A phenylalanine on a β-strand stood out in the site on this bacterial DUF4160 domain-containing protein. The site also included a tyrosine, a histidine, methionines and several basic side chains, and facing it was a 70-residue minibinder with two helices.

Target sequence: MPKIFEKDGFSFFFYMNEHEPVHVHVRKQGKLAKFEIVNGCAEPVFGKLSNADMAKAKELATENSELIVRKWFETFGLG

Starting binder: SEKLEKQEEIKRLERQLIENFKFLKRIEERGGEGISSREKRNMEAYIDRLAEEILRLIKEIERLEEEEEQ

Predicted starting complex, target first:
């Protein structure tokens, strides 16, 4: 499973070759969340992180959205 | 393959997780109207169990990938 980056105890990664919109999974301390990247912003799909951690994960994913999108296409390609 | 089967199981569990997560969010937007506190806790526990199983499967896939590199 491709790891994209880690910061502040958050691990951002992909785990599937999908035909879905660009998204990223996040794990921290045994908890999982998923964000969709829409127009350079991360929007939650689901999340079981604390409210504070969800807000931070959204911030980190949004700040790194260009990296996430680039890694997405590098990983899954133009099929 | 064993990895492919685990990946398909993750997809199935995630669909269930998202469905229940969205339902709970709609209830919360209405101030909790329509379910008891016990029912809400039960749904939250179910969602937690789904997320935990997904994470367990992810760890198993990572272990299999490490074994393939050895």
């Amino acid at each position: 499973m491709p790891k994209i980056f880690e910061k502040d105890g958050f691990s951002f990664f992909f785990y599937m070759n999908e035909h879905e919109p660009v998204h990223v999974h996040v794990r921290k301390q045994g908890k999982l969340a998923k964000f969709e990247i829409v127009n350079g912003c991360a929007e939650p799909v689901f999340g079981k992180l604390s409210n504070a951690d969800m807000a931070k994960a959204k911030e980190l994913a949004t700040e790194n959205s260009e990296l996430i999108v680039r890694k997405w296409f590098e990983t899954f390609g133009l099929g | 393959s064993e990895k492919l089967e685990k990946q398909e199981e993750i997809k199935r569990l995630e669909r269930q997780l998202i469905e229940n997560f969205k339902f709970l969010k709609r209830i919360e937007e209405r101030g909790g109207e329509g379910i008891s506190s016990r029912e809400k806790r039960n749904m939250e526990a179910y969602i937690d169990r789904l997320a935990e199983e997904i994470l367990r499967l992810i760890k198993e896939i990572e272990r299999l990938e490490e074994e393939e590199e050895q």

Every structure here was modeled, and every verdict on binding was a prediction drawn from the modeled interface rather than a measurement. Each trial made substitutions in the running best binder and was compared with it.

The first trial combined F21T, D48W and I61V. In the starting binder, F21 lay against target F46, D48 formed a salt bridge with target K48, and I61 touched target M1. Predicted affinity fell sharply, and no reliable pose emerged. Losing an aromatic contact and a charge pair together may have been too costly.

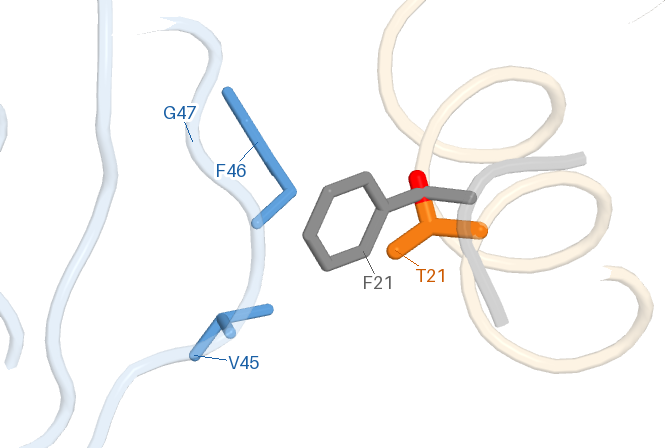
F21T beside target V45, F46 and G47, with the old side chain gray, the new one orange and target residues blue. The close-ups each come from a single predicted structure, whose polar contacts are dashed; only those that persist from model to model count as bonds in the text.

Trial 2 paired Q7N with F21Y. Q7 had only grazed target M16, while F21 rested on target F46. The pair was predicted to favor complex formation and was carried forward. N7 packed against target M16 and hydrogen-bonded to its backbone. Y21 kept the ring contact and also reached target G47, bonding to its backbone. Either new hydrogen bond could have helped, since backbone partners offer less mobile anchors than side chains.

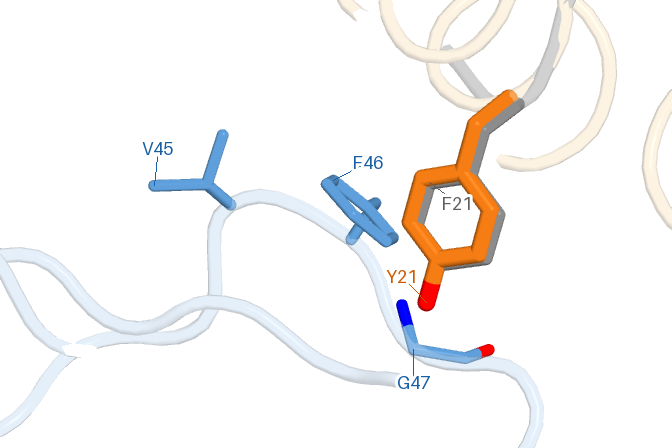
F21Y with target V45, F46 and G47.

Trial 3 made E14L, I54V and E65Q. E14 had hydrogen-bonded to target Y15 and H25 and formed a salt bridge with target K34; I54 touched target L32, and E65 bonded to the backbone of target M1. Modeled affinity was severely compromised, and the binder's placement became uncertain. Leucine's inability to make the polar bonds of E14 was a plausible cause.

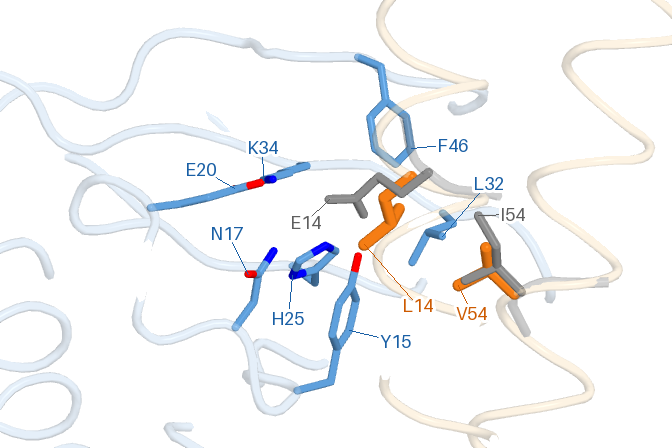
E14L and I54V, overlaid on the earlier pose, near target Y15, H25, L32 and K34.

In trial 4, I10L and L17Y replaced side chains resting on target Y15 and F46, respectively. The result was likely much worse binding, with no dependable pose. Tyrosine may have been too bulky at 17, although the altered branching at 10 could also have mattered.

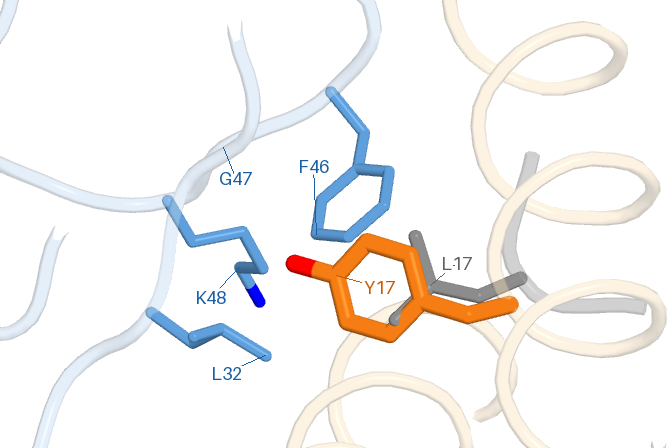
L17Y near target L32, F46, G47 and K48.

Trial 5 introduced N7F, I47N and I61V. N7 had bonded to the backbone of target M16, I47 lay along target K48, and I61 met target M1. Computed affinity weakened. F7 touched target M1 and M16 but lacked the hydrogen bond, N47 scarcely reached target K48, and V61 kept its contact. Binder K11 also lost a bond to the target M16 backbone, so the added nonpolar contact apparently did not repay the losses.

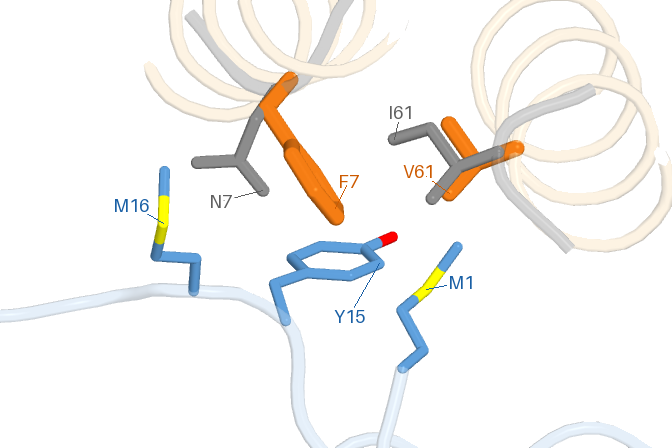
N7F and I61V with target M1, Y15 and M16.

Trial 6 joined I18W to L55T. I18 had covered target V45 and F46, while L55 nestled among target R27, G30, K31 and L32. Complex formation was predicted to be strongly disfavored, and the model settled on no clear arrangement. Tryptophan may have crowded one patch while threonine underfilled the other.

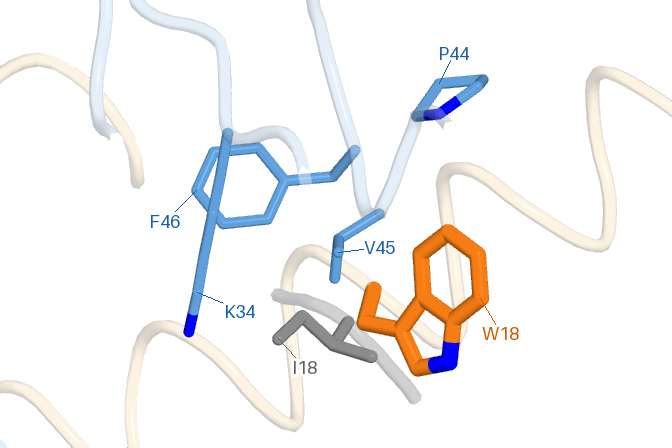
I18W beside target K34, P44, V45 and F46.

Trial 7 brought K11R, I54E and E62K. K11 had contacted target M16 and N17, I54 touched target L32, and E62 paired with target R27. Expected affinity was greatly reduced. R11 touched target M16 without the backbone bond, which binder N7 also lost. E54 gained a hydrogen bond to target H25, and K62 lay against target M1. Exchanging a salt bridge for a positive charge near arginine probably contributed to the decline.

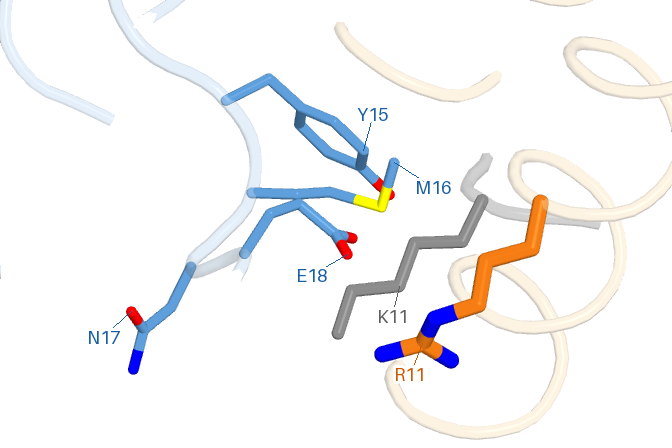
K11R with target Y15, M16, N17 and E18.

Trial 8 shortened two acids through E14D and E62D. E14 had engaged target Y15, H25, K34 and F46, and E62 had paired with target R27. The prediction was much poorer binding. D14 retained the polar bonds but no longer packed against target K34 or F46, and D62 lost the salt bridge. Because charge was conserved, reach seemed to matter at one or both positions.

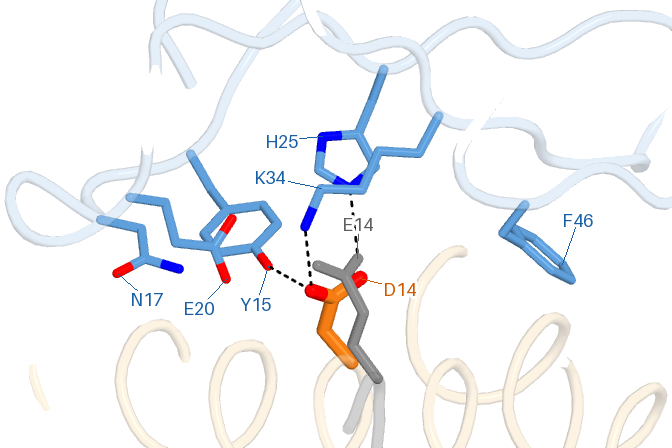
E14D among target Y15, H25, K34 and F46.

Trial 9 combined I10M, K11L and I58L. I10 had touched target Y15, K11 target M16 and N17, and I58 target M1 and F13. Predicted affinity improved, making this the running best. M10 spanned target M1 and Y15, L11 settled against target Y15, and L58 kept its predecessor's partners. Binder K3 also met target M16. Broader nonpolar coverage plausibly outweighed the loss of the backbone bond from K11.

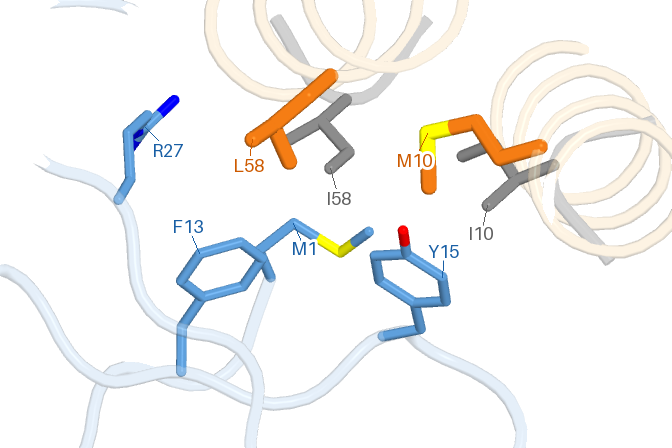
I58L and I10M with target M1, F13, Y15 and R27.

Trial 10 made N7I, L17M and E65F. N7 had hydrogen-bonded to target M16 and N17, L17 leaned on target F46, and E65 bonded to the target M1 backbone. The set was computed to disfavor complex formation heavily, leaving no trustworthy pose. Neither isoleucine nor phenylalanine could supply a side-chain hydrogen bond, which may have loosened this end of the interface.

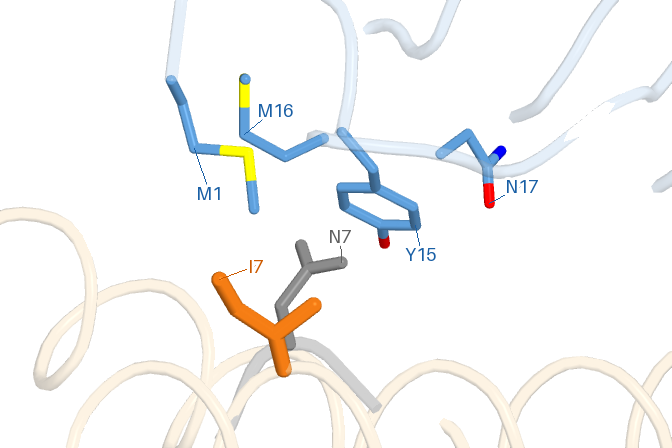
N7I near target M1, Y15, M16 and N17.

In trial 11, E14T replaced the acid linking target Y15, H25 and K34, and L58K replaced the leucine against target M1 and F13. Modeled affinity was badly impaired, and the binder could not be placed with confidence. Threonine lacked the reach and charge of glutamate, and lysine presumably brought a charge into nonpolar surroundings.

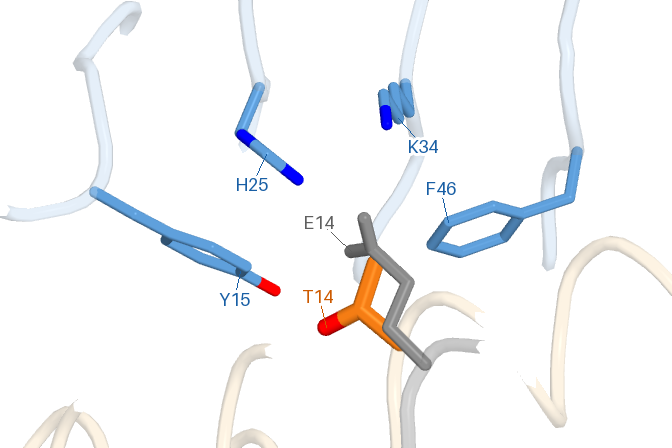
E14T, overlaid on the earlier pose, with target Y15, H25, K34 and F46.

Trial 12 introduced I18Y, I54R and L58M. I18 had contacted target V45 and F46, I54 target L32, and L58 target M1 and F13. Binding was expected to be far worse. Without a credible pose the cause remained open, though larger, more polar residues may have fitted poorly where the isoleucines had been.

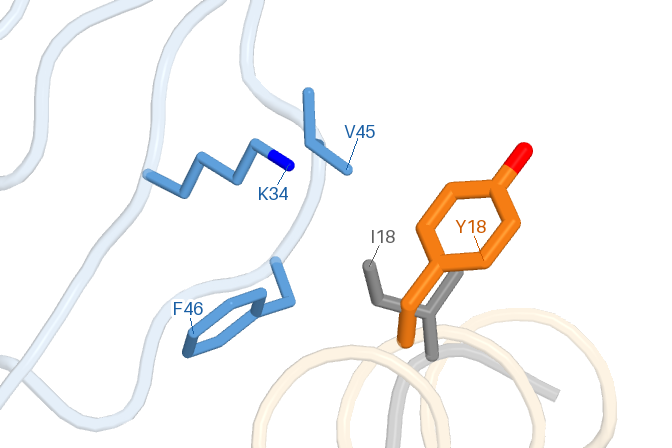
I18Y, overlaid on the earlier pose, beside target K34, V45 and F46.

Trial 13 paired I18V with I35V. I18 sat on target V45 and F46, whereas I35, in the binder's loop, had no lasting contact with the target. Predicted affinity stayed about the same, and the running best was retained. V18 reached both partners and V35 remained out of contact, suggesting that a smaller β-branched residue sufficed at 18.

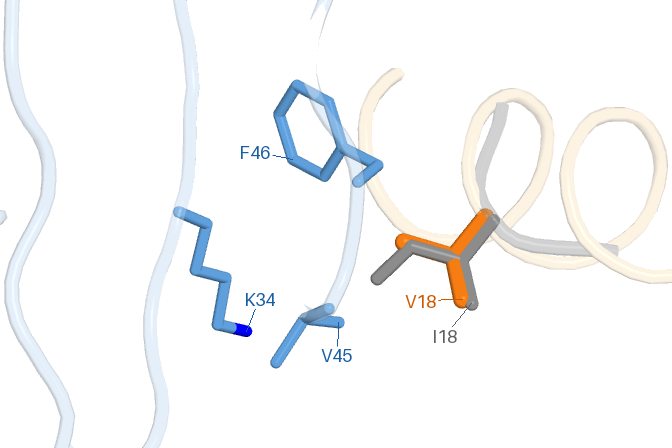
I18V with target K34, V45 and F46.

Trial 14 comprised L17R, I47L and L55M. L17 had rested on target F46, I47 on target K48, and L55 on target R27, K31 and L32. Complex formation was predicted to suffer greatly, and no convincing pose was found. Arginine, a charge at a hydrophobic contact on an already basic surface, was the likeliest culprit, though it was not tested alone.

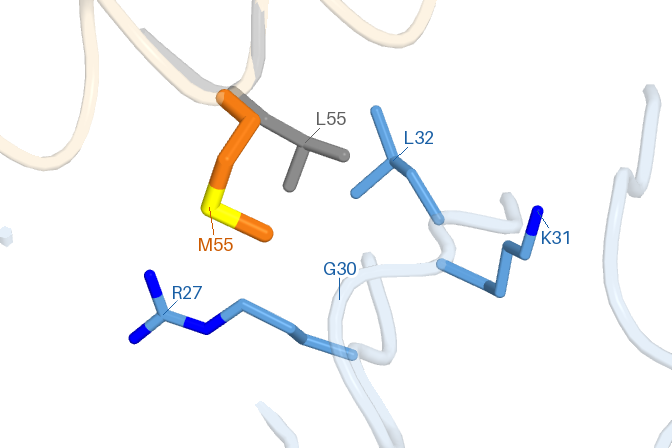
L55M, overlaid on the earlier pose, among target R27, G30, K31 and L32.

Trial 15 made N7G, E14D and L58F. N7 had bonded to target M16 and N17, and E14 to target Y15, H25 and K34, while L58 touched target M1 and F13. Computed affinity was much diminished. G7 made no persistent contact, and D14 lost the hydrogen bond to target Y15 and the packing against target H25 and F46. F58 spread onto target K3 and R27, but the extra contact evidently did not compensate.

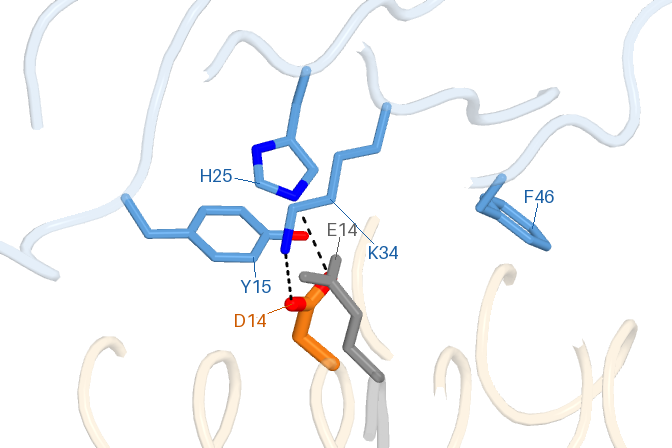
E14D beside target Y15, H25, K34 and F46.

Trial 16 combined L11V, Q16E and L58V. L11 had touched target Y15, Q16 had no regular partner, and L58 met target M1 and F13. The verdict was likely better binding, and all three were carried forward. V11 only brushed target Y15, E16 stayed clear of the target, and V58 kept both partners. Binder I54 now reached target Y15, and binder L55 regained target G30. Smaller side chains may have let the second helix settle closer; the contacts offered no explanation for any effect of E16.

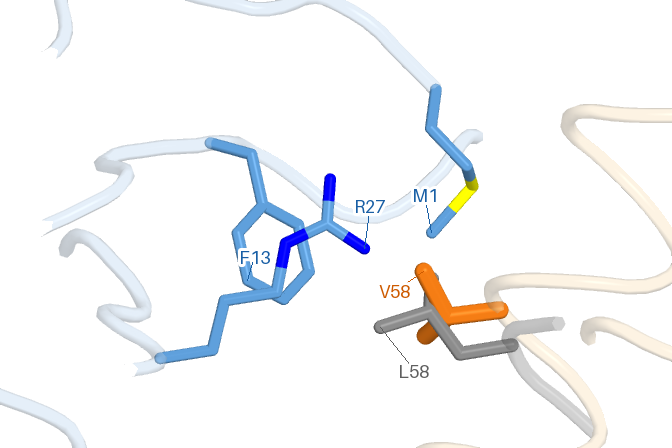
L58V with target M1, F13 and R27.

Trial 17 brought N7L, E44D and E65L. N7 and E65 had bonded to the target backbone at M16 and M1, respectively, and E44 had skimmed target K48. Predicted affinity dropped steeply, and the pose was unresolved. As in trial 10, removing both polar side chains probably cost the binder its hold on those backbone groups.

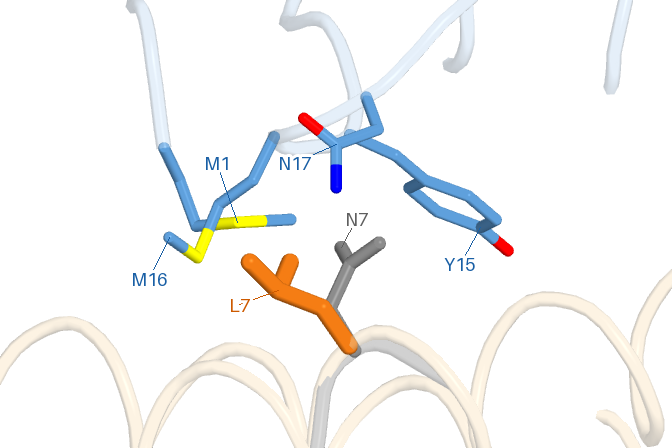
N7L, overlaid on the earlier pose, near target M1, Y15, M16 and N17.

Trial 18 introduced I18L, L55Y and I61L. I18 had covered target V45 and F46, L55 target R27 and G30 through L32, and I61 target M1 and M16. The model strongly disfavored complex formation. On the target, L18 kept only F46, Y55 only R27, and L61 only M1. Shape seemed to count as well as hydrophobicity, since even the swaps between isomers came with lost contacts.

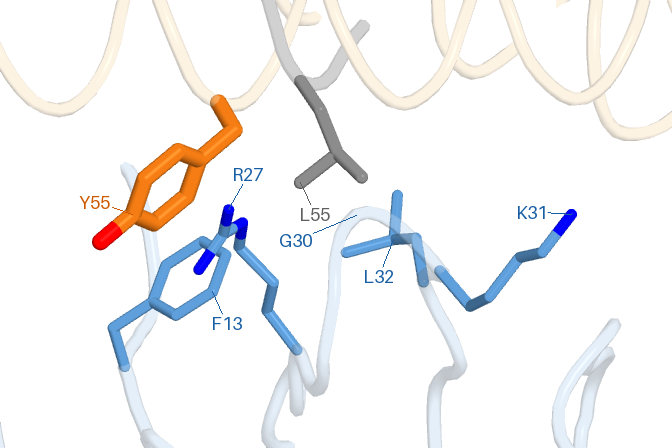
L55Y among target F13, R27, G30, K31 and L32.

Trial 19 made N7S, M10I and E14D. N7 had bonded to the target M16 backbone, M10 spanned target M1 and Y15, and E14 engaged target Y15, H25, K34 and F46. Expected affinity was heavily compromised. S7 touched target M16 without bonding, I10 no longer reached target M1, and D14 kept its salt bridge but lost its hydrogen bonds. Each replacement appeared too short to do all that its predecessor had done.

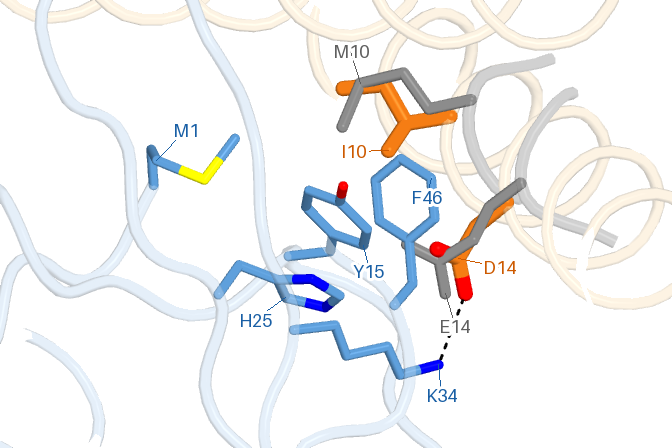
E14D and M10I with target M1, Y15, H25, K34 and F46.

The best design overall came from trial 16 and differed from the start by Q7N, I10M, K11V, Q16E, F21Y and I58V. It was predicted to bind far better than the starting binder, with a confidently modeled interface.

Final binder: SEKLEKNEEMVRLERELIENYKFLKRIEERGGEGISSREKRNMEAYIDRLAEEILRLVKEIERLEEEEEQ

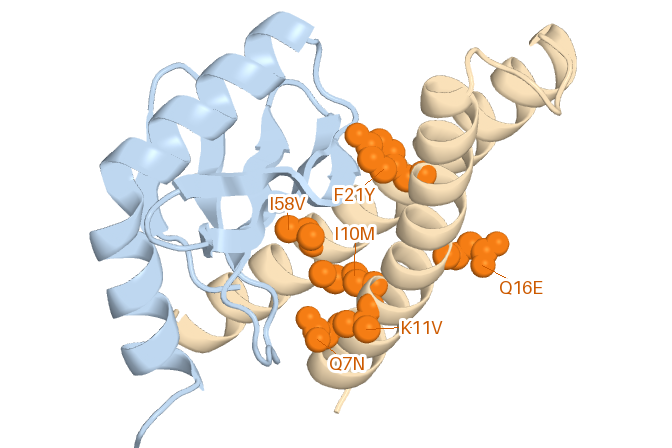
The final complex, with the target pale blue, the binder pale orange and side chains that differ from the start as orange spheres.

Because substitutions came in groups, the preferences at single positions remained inferences. On the binder's first helix, the predictions favored glutamate at 14, long enough to join target Y15, H25 and K34 while touching target F46. They favored L17, a β-branched residue at 18 and tyrosine at 21 around target F46, with the tyrosine also bonding to the target G47 backbone. Asparagine at 7 suited the target M16 backbone, and methionine at 10 bridged target M1 and Y15.

On the second helix, the predictions favored aliphatic side chains: I47 against target K48, I54 and L55 around target L32, a compact valine at 58 against target M1 and F13, and I61 between target M1 and M16. Acids completed the interface, with D48 and E62 pairing with target K48 and R27, and E65 bonding to the target M1 backbone. The predictions went against designs that shortened the acids at 14 or 62, gave up the backbone bonds at 7 or 65, put aromatic bulk at 17, 18, 55 or 58, or placed a charge at 17, 54 or 58.